# Tuning a minibinder against an HxlR-type protein

The target, an HTH hxlR-type domain-containing protein from Bacilli: MKQAIYNIGVENTMRIIGGKWKPIILCHLKHGKMRTGQLRRAIPNITQKMLTQQLRELEDDGIVARKVYSQVPPKVEYSLTEYGHSLNKILEELCVWGEEDIDRRKANGENIILLNREDVEYEKLPYAD

The starting minibinder, 69 residues long: MSEAEEKEWKKRQRKILGRKYMRLLGFLKIKKRLYAEESDPEEKKNLAEAIQRALRMLDETARRIAELQ

Co-folded model of the target and the binder:
Amino acid sequence: MKQAIYNIGVENTMRIIGGKWKPIILCHLKHGKMRTGQLRRAIPNITQKMLTQQLRELEDDGIVARKVYSQVPPKVEYSLTEYGHSLNKILEELCVWGEEDIDRRKANGENIILLNREDVEYEKLPYAD
Amino acid sequence: MSEAEEKEWKKRQRKILGRKYMRLLGFLKIKKRLYAEESDPEEKKNLAEAIQRALRMLDETARRIAELQ
Repeated sequence: MKQAIYNIGVENTMRIIGGKWKPIILCHLKHGKMRTGQLRRAIPNITQKMLTQQLRELEDDGIVARKVYSQVPPKVEYSLTEYGHSLNKILEELCVWGEEDIDRRKANGENIILLNREDVEYEKLPYAD
Repeated sequence: MSEAEEKEWKKRQRKILGRKYMRLLGFLKIKKRLYAEESDPEEKKNLAEAIQRALRMLDETARRIAELQ
């Protein structure tokens, strides 16, 4: 029997939702189920390989559910599990803190674009390719 | 809570809720774009339901902002 040891609870939280992409994916899925292609079109600059890997890890942790439709071509649909939805309030608070930090940085002269509040086409961003 | 503390708390809550409203508008815009691009009737139905949920959340958020005048 293998013992799991954490320094503090947030270490386990970051194991599950840490990194750039997982919180973004979860924020989209909290608004409803999505196919892989829809998620990719909704998240600028994520690659198919990265998206698939992130979704598999979230599925393995019990956060997202994956449904495969047997059709041609096959479709794969992702949604939050009930357990995954328990993260919704945490994700909201992370967004609040992150947006306040962005405001402080803008007040200090940093040039920052926040996509979900600005009408900027992703193809014009430095890493749209 | 003092009157001054309550006033400051309400100001902070209105700012937080206003940002939430703007985030929901952003997600609504994305869902509408995906809906316009989608040709599969079942997927359009799913996207339409997501749009309706976002609209209800926008309405609820607006009501909460109004309550904090």

The binder's first helix runs from an acidic stretch of the target (E92, E99 and D103, around V96), across C27, H28 and H31, to R41. Its connecting loop and second helix meet the target's basic K33, R35 and K75.

All structures and binding outcomes here are computational predictions, and none comes from an assay. Each variant is built on and compared with the reference, the best design so far.

## Variant 1

Would E to N at position 43, N to D at position 46 and L to Y at position 47 mature affinity? Binder E43 forms a salt bridge with target R35, N46 rests on target K33, and L47 grazes target Q38.

No, predicted affinity erodes sharply, and no reliable pose emerges. Losing the salt bridge may contribute, but the three effects cannot be separated.

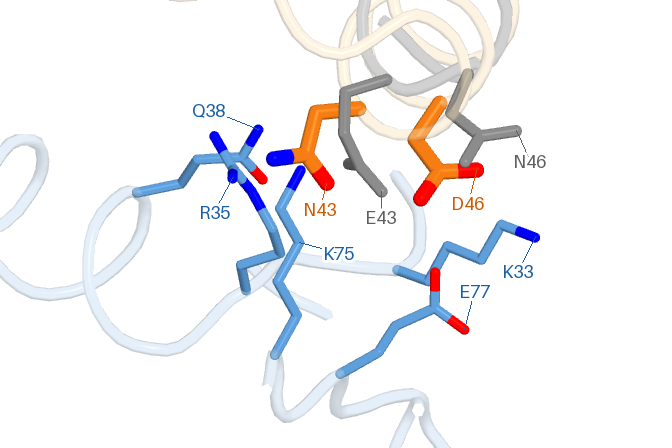
E to N at position 43 and N to D at position 46, overlaid on the reference pose (old side chains gray, new orange), with target K33 and R35 in blue. Dashes in these pictures mark polar contacts in a single prediction; the description keeps to bonds found in a majority of the models.

## Variant 2

Are F to Y at position 27, E to S at position 38, N to V at position 46 and E to K at position 49 an upgrade? Binder F27 lies against target C27, H28 and H31, E38 pairs with target R35, and N46 meets target K33. E49 has no regular partner.

No, they are a predicted downgrade, with an uncertain pose. One possibility is that the snug site around binder F27 accommodates a hydroxyl poorly.

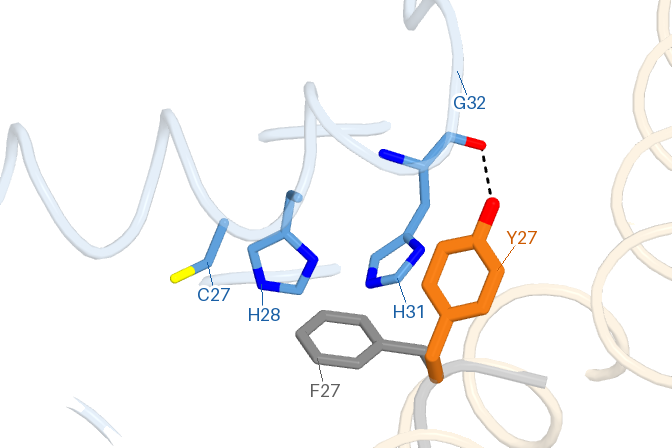
F to Y at position 27, with target C27, H28 and H31.

## Variant 3

Is R to Y at position 19 deleterious to binding? This first-helix arginine touches target E99 and pairs with D103, but lies near the target's positive R117.

No, it is predicted to be strongly advantageous and becomes the reference. Tyrosine packs against target V96, E99, E100 and D103 and hydrogen-bonds to D103. A neutral ring probably covers this surface while relieving repulsion from R117.

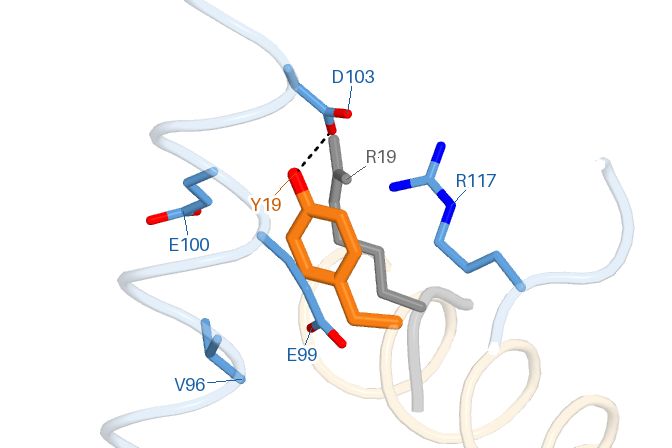
R to Y at position 19, with target V96, E99, E100, D103 and R117.

## Variant 4

Do I to Y at position 16, G to R at position 26 and L to A at position 34 mature affinity? Binder I16 sits on target V96, G26 skims target N116, and L34 leans on target Q38 and R41.

No, computed affinity falls steeply, and the binder cannot be placed confidently. Crowding at positions 16 and 26, or lost packing at 34, could be responsible.

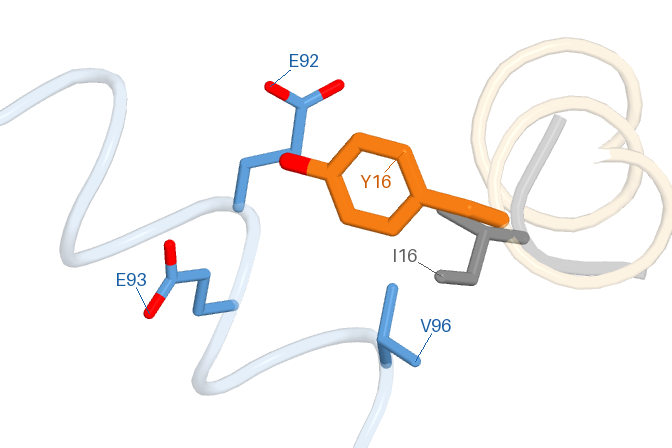
I to Y at position 16, overlaid on the reference pose, with target E92, E93 and V96.

## Variant 5

Are L to P at position 25, F to L at position 27 and R to L at position 53 an upgrade? Binder L25 has no lasting contact, F27 occupies the patch around target H28, and R53 hydrogen-bonds to target H31's backbone.

No, they are a large predicted downgrade without a dependable pose. Proline may disrupt the first helix, although losing the ring or the hydrogen bond could also matter.

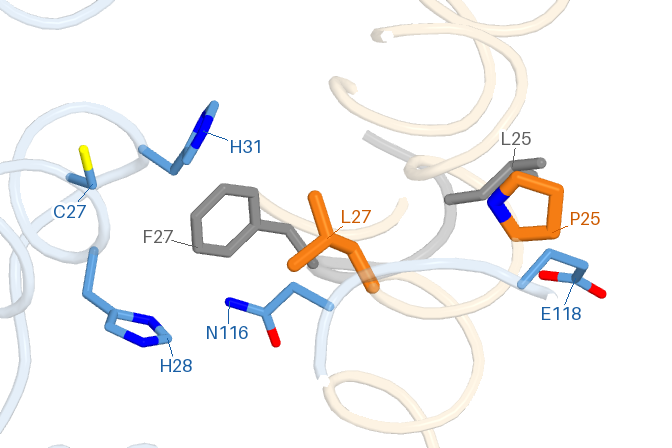
F to L at position 27 and L to P at position 25, overlaid on the reference pose, with target H28, H31 and E118.

## Variant 6

Are K to D at position 20, R to V at position 23 and F to H at position 27 deleterious? Binder K20 and R23 pair with target E92, R23 also with target E99, and F27 covers target C27, H28 and H31.

Yes, severely so in the prediction. The binder shifts: D20 pairs with target K30, V23 meets target H31, and H27 hydrogen-bonds to target H28. Binder Y19 loses its hydrogen bond to target D103. The lost salt bridges may have kept the helix in register.

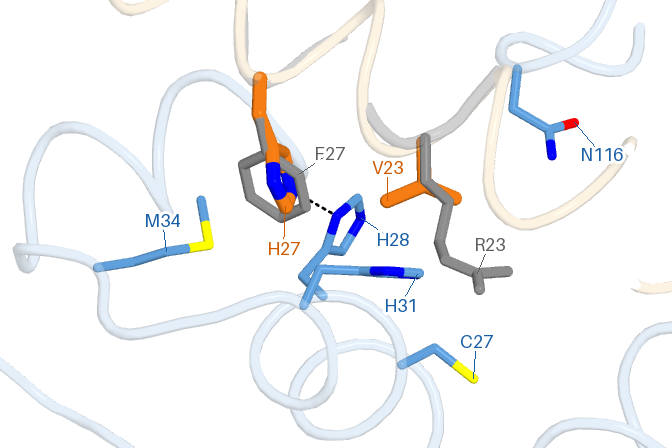
R to V at position 23 and F to H at position 27, with the old binder overlaid on the new pose beside target H28, H31 and M34.

## Variant 7

Would A to I at position 54 count as affinity-maturing? This second-helix alanine makes no consistent target contact.

Yes, predicted affinity matures, and the substitution is carried forward. Binder I54 reaches target H31, as M57 now does too. The larger hydrophobic side chain likely fills space that alanine leaves open.

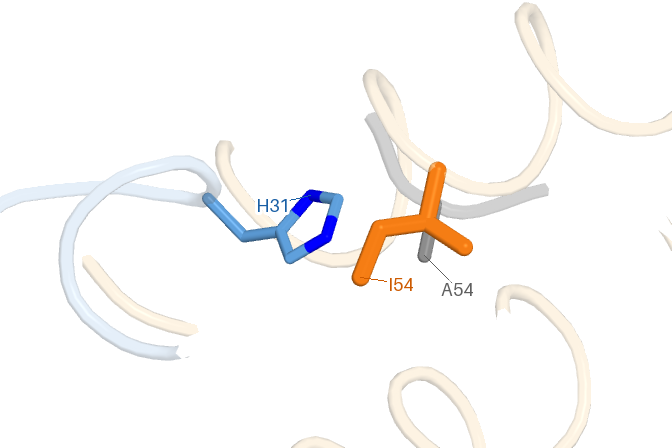
A to I at position 54, with target H31.

## Variant 8

Are E to D at position 43, M to E at position 57 and Q to R at position 69 an upgrade? Binder E43 contacts target R35 and Q38, M57 touches target H31, and the terminal Q69 has no regular partner.

Yes, they are a predicted upgrade, and all three enter the reference. D43 forms salt bridges with target R35 and K75, and E57 with target K30, while R69 stays unengaged. Better charge pairing plausibly explains the joint gain.

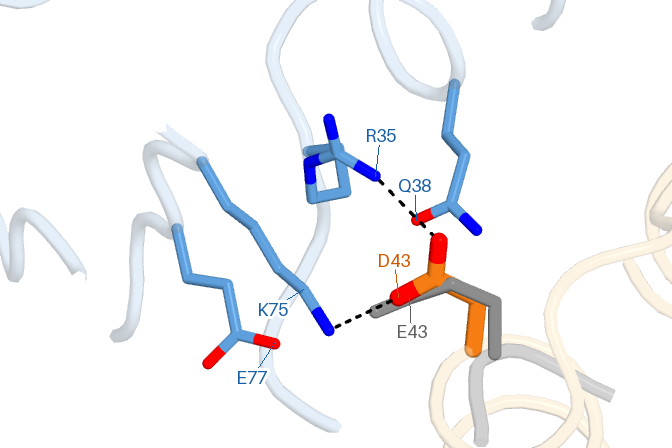
E to D at position 43, with target R35, Q38, K75 and E77.

## Variant 9

Are I to M at position 16, E to D at position 42 and E to N at position 57 deleterious? Binder I16 rests on target V96, E42 brushes target K75, and E57 pairs with target K30.

Yes, modelled binding weakens. M16 only grazes target E93 and V96, D42 still brushes target K75, and N57 loses the salt bridge. Looser packing and the missing charge are both plausible causes.

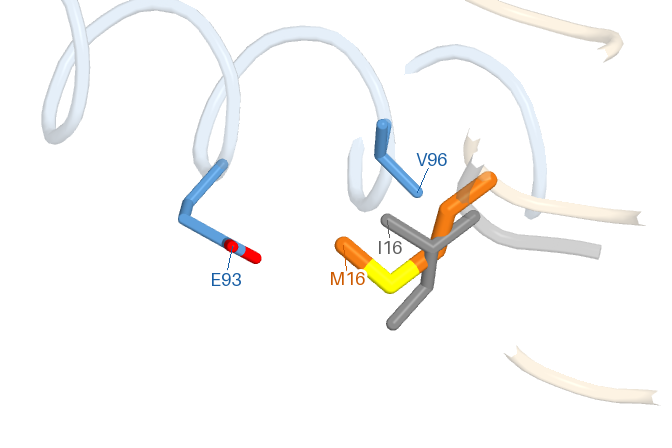
I to M at position 16, with target E93 and V96.

## Variant 10

Would Y to R at position 19, M to R at position 22 and E to K at position 49 mature affinity? Binder Y19 contacts target E99, E100 and D103 and, like M22, touches target R117. E49 is unengaged.

No, predicted affinity erodes. R19 pairs with target E100 and D103, and K49 finds no partner. Both new arginines lie near target R117, so repulsion may outweigh the salt bridges.

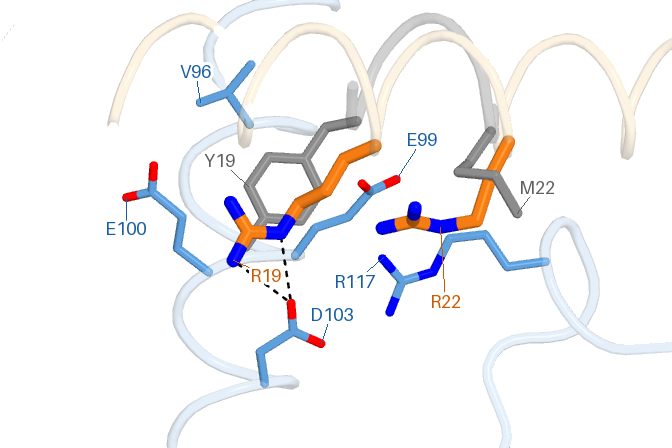
Y to R at position 19 and M to R at position 22, with target E100, D103 and R117.

## Variant 11

Is M to E at position 22 an upgrade? The methionine lies along target R117.

No, it is more of a predicted sidegrade, and the reference keeps methionine. Glutamate retains the packing and adds a salt bridge to R117. The cost of stripping water from the charges may cancel that benefit.

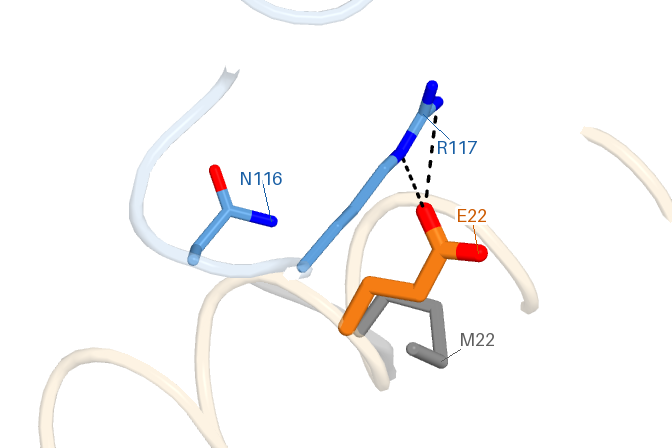
M to E at position 22, with target N116 and R117.

## Variant 12

Are R to E at position 12, F to N at position 27, D to W at position 40 and E to Q at position 57 deleterious? Binder R12 pairs with target E100, F27 covers the patch around target H28, D40 skims target K75, and E57 pairs with target K30.

Yes, predicted binding suffers greatly, and no convincing pose remains. Removing aromatic packing and salt bridges together probably costs too much.

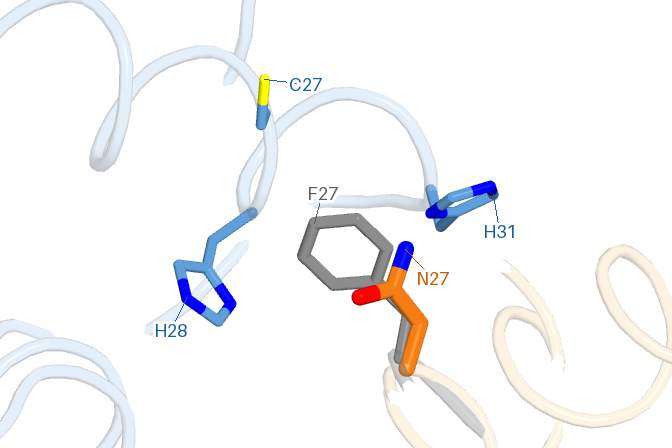
F to N at position 27, overlaid on the reference pose, with target C27, H28 and H31.

## Variant 13

Do I to T at position 30, E to Y at position 42, A to Q at position 50 and R to Q at position 53 mature affinity? Binder I30 touches target H28 and A42, E42 brushes target K75, and A50 and R53 contact target H31.

Yes, computed affinity improves, making this the reference. T30 hydrogen-bonds to target N116, Y42 to target K33, and Q50 to that lysine's backbone, while Q53 rests on target H31. These polar contacts may help, though no substitution can be credited alone.

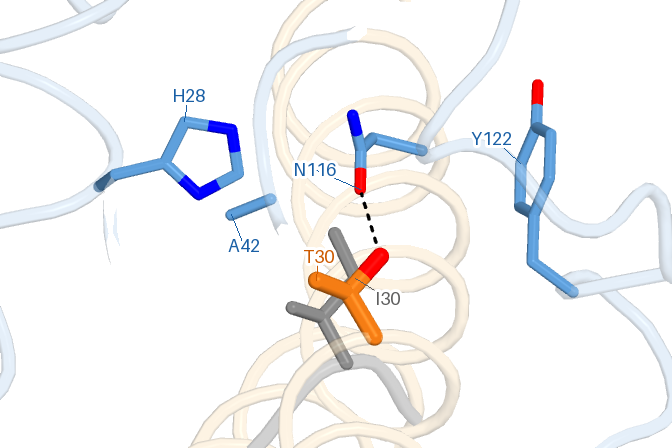
I to T at position 30, with target H28, A42 and N116.

## Variant 14

Is Y to H at position 19 an upgrade? The tyrosine lies against target V96, E99, E100 and R117 and hydrogen-bonds to D103.

No, the prediction is a sidegrade, so tyrosine stays. Histidine keeps most of the packing and hydrogen-bonds to target E99, suggesting that either polar ring suits this site.

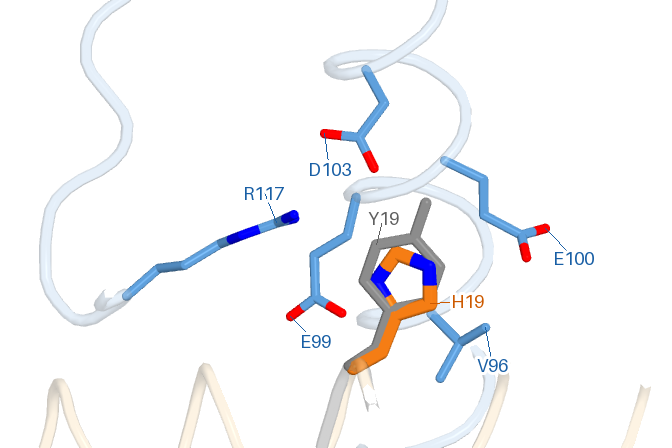
Y to H at position 19, with target V96, E99, E100 and D103.

## Variant 15

Are K to P at position 15, E to Q at position 37 and Y to R at position 42 deleterious? Binder K15 pairs with target E100, E37 pairs with target R41, and Y42 touches target K33 and K75.

Yes, binding is expected to weaken. P15 loses contact, Q37 holds target R41 by only a hydrogen bond, and R42 hydrogen-bonds to target Q71 near the positive K75. Lost salt bridges, repulsion and helix distortion could all contribute.

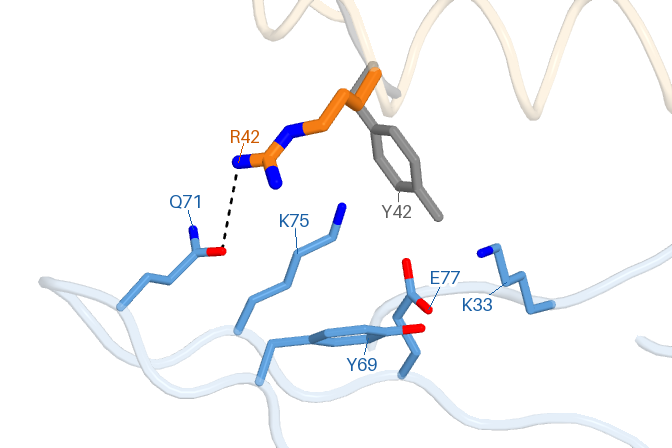
Y to R at position 42, with target K33, Q71 and K75.

## Variant 16

Would E to S at position 38 be affinity-maturing? This loop glutamate hydrogen-bonds to target Q38 and pairs with target R41.

No, predicted affinity stays flat, and the reference stands. Serine makes no lasting contact, so those interactions appear dispensable, perhaps because binder E37 already pairs with target R41.

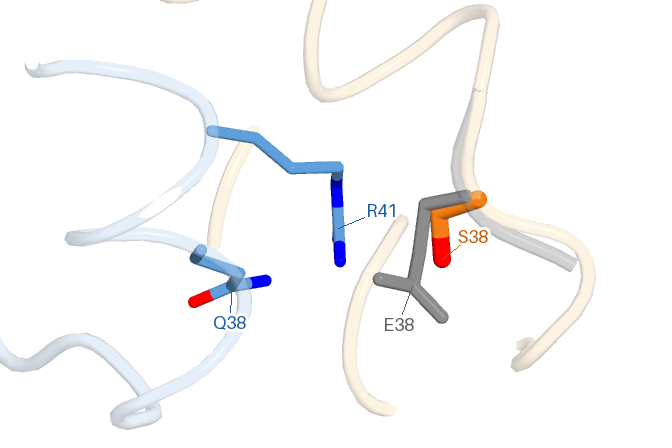
E to S at position 38, with target Q38 and R41.

## What the target wants

The best design is variant 13, which includes the substitutions of variants 3, 7 and 8 and is predicted to bind far better than the start: MSEAEEKEWKKRQRKILGYKYMRLLGFLKTKKRLYAEESDPYDKKNLAEQIQQILRELDETARRIAELR

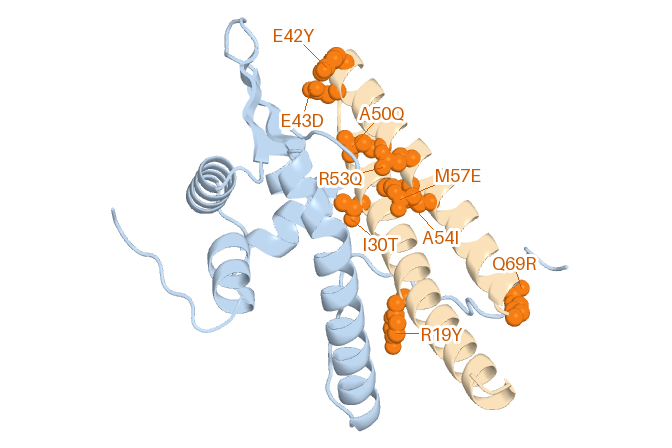
The final complex, with the target pale blue, the binder pale orange and side chains that differ from the start as orange spheres.

The clearest predicted preferences are a polar ring (Y or H) at binder position 19, over target V96 and E99, and hydrophobic isoleucine at 54, against target H31.

Grouped substitutions give less certain guidance. On the first helix, the predictions favor keeping F27 against target C27 and H28, I16 on target V96, and positive residues at 12, 15 and 23 facing target E99 and E100. They favor acids at 37, 43 and 57 for the target's basic residues, and hydrogen-bonding side chains at 30, 42 and 50. Position 22 tolerates glutamate, and 38 tolerates serine.

The predictions argue against arginine near target R117. Proline in the first helix and replacements of binder F27 also look risky, although neither appears in isolation.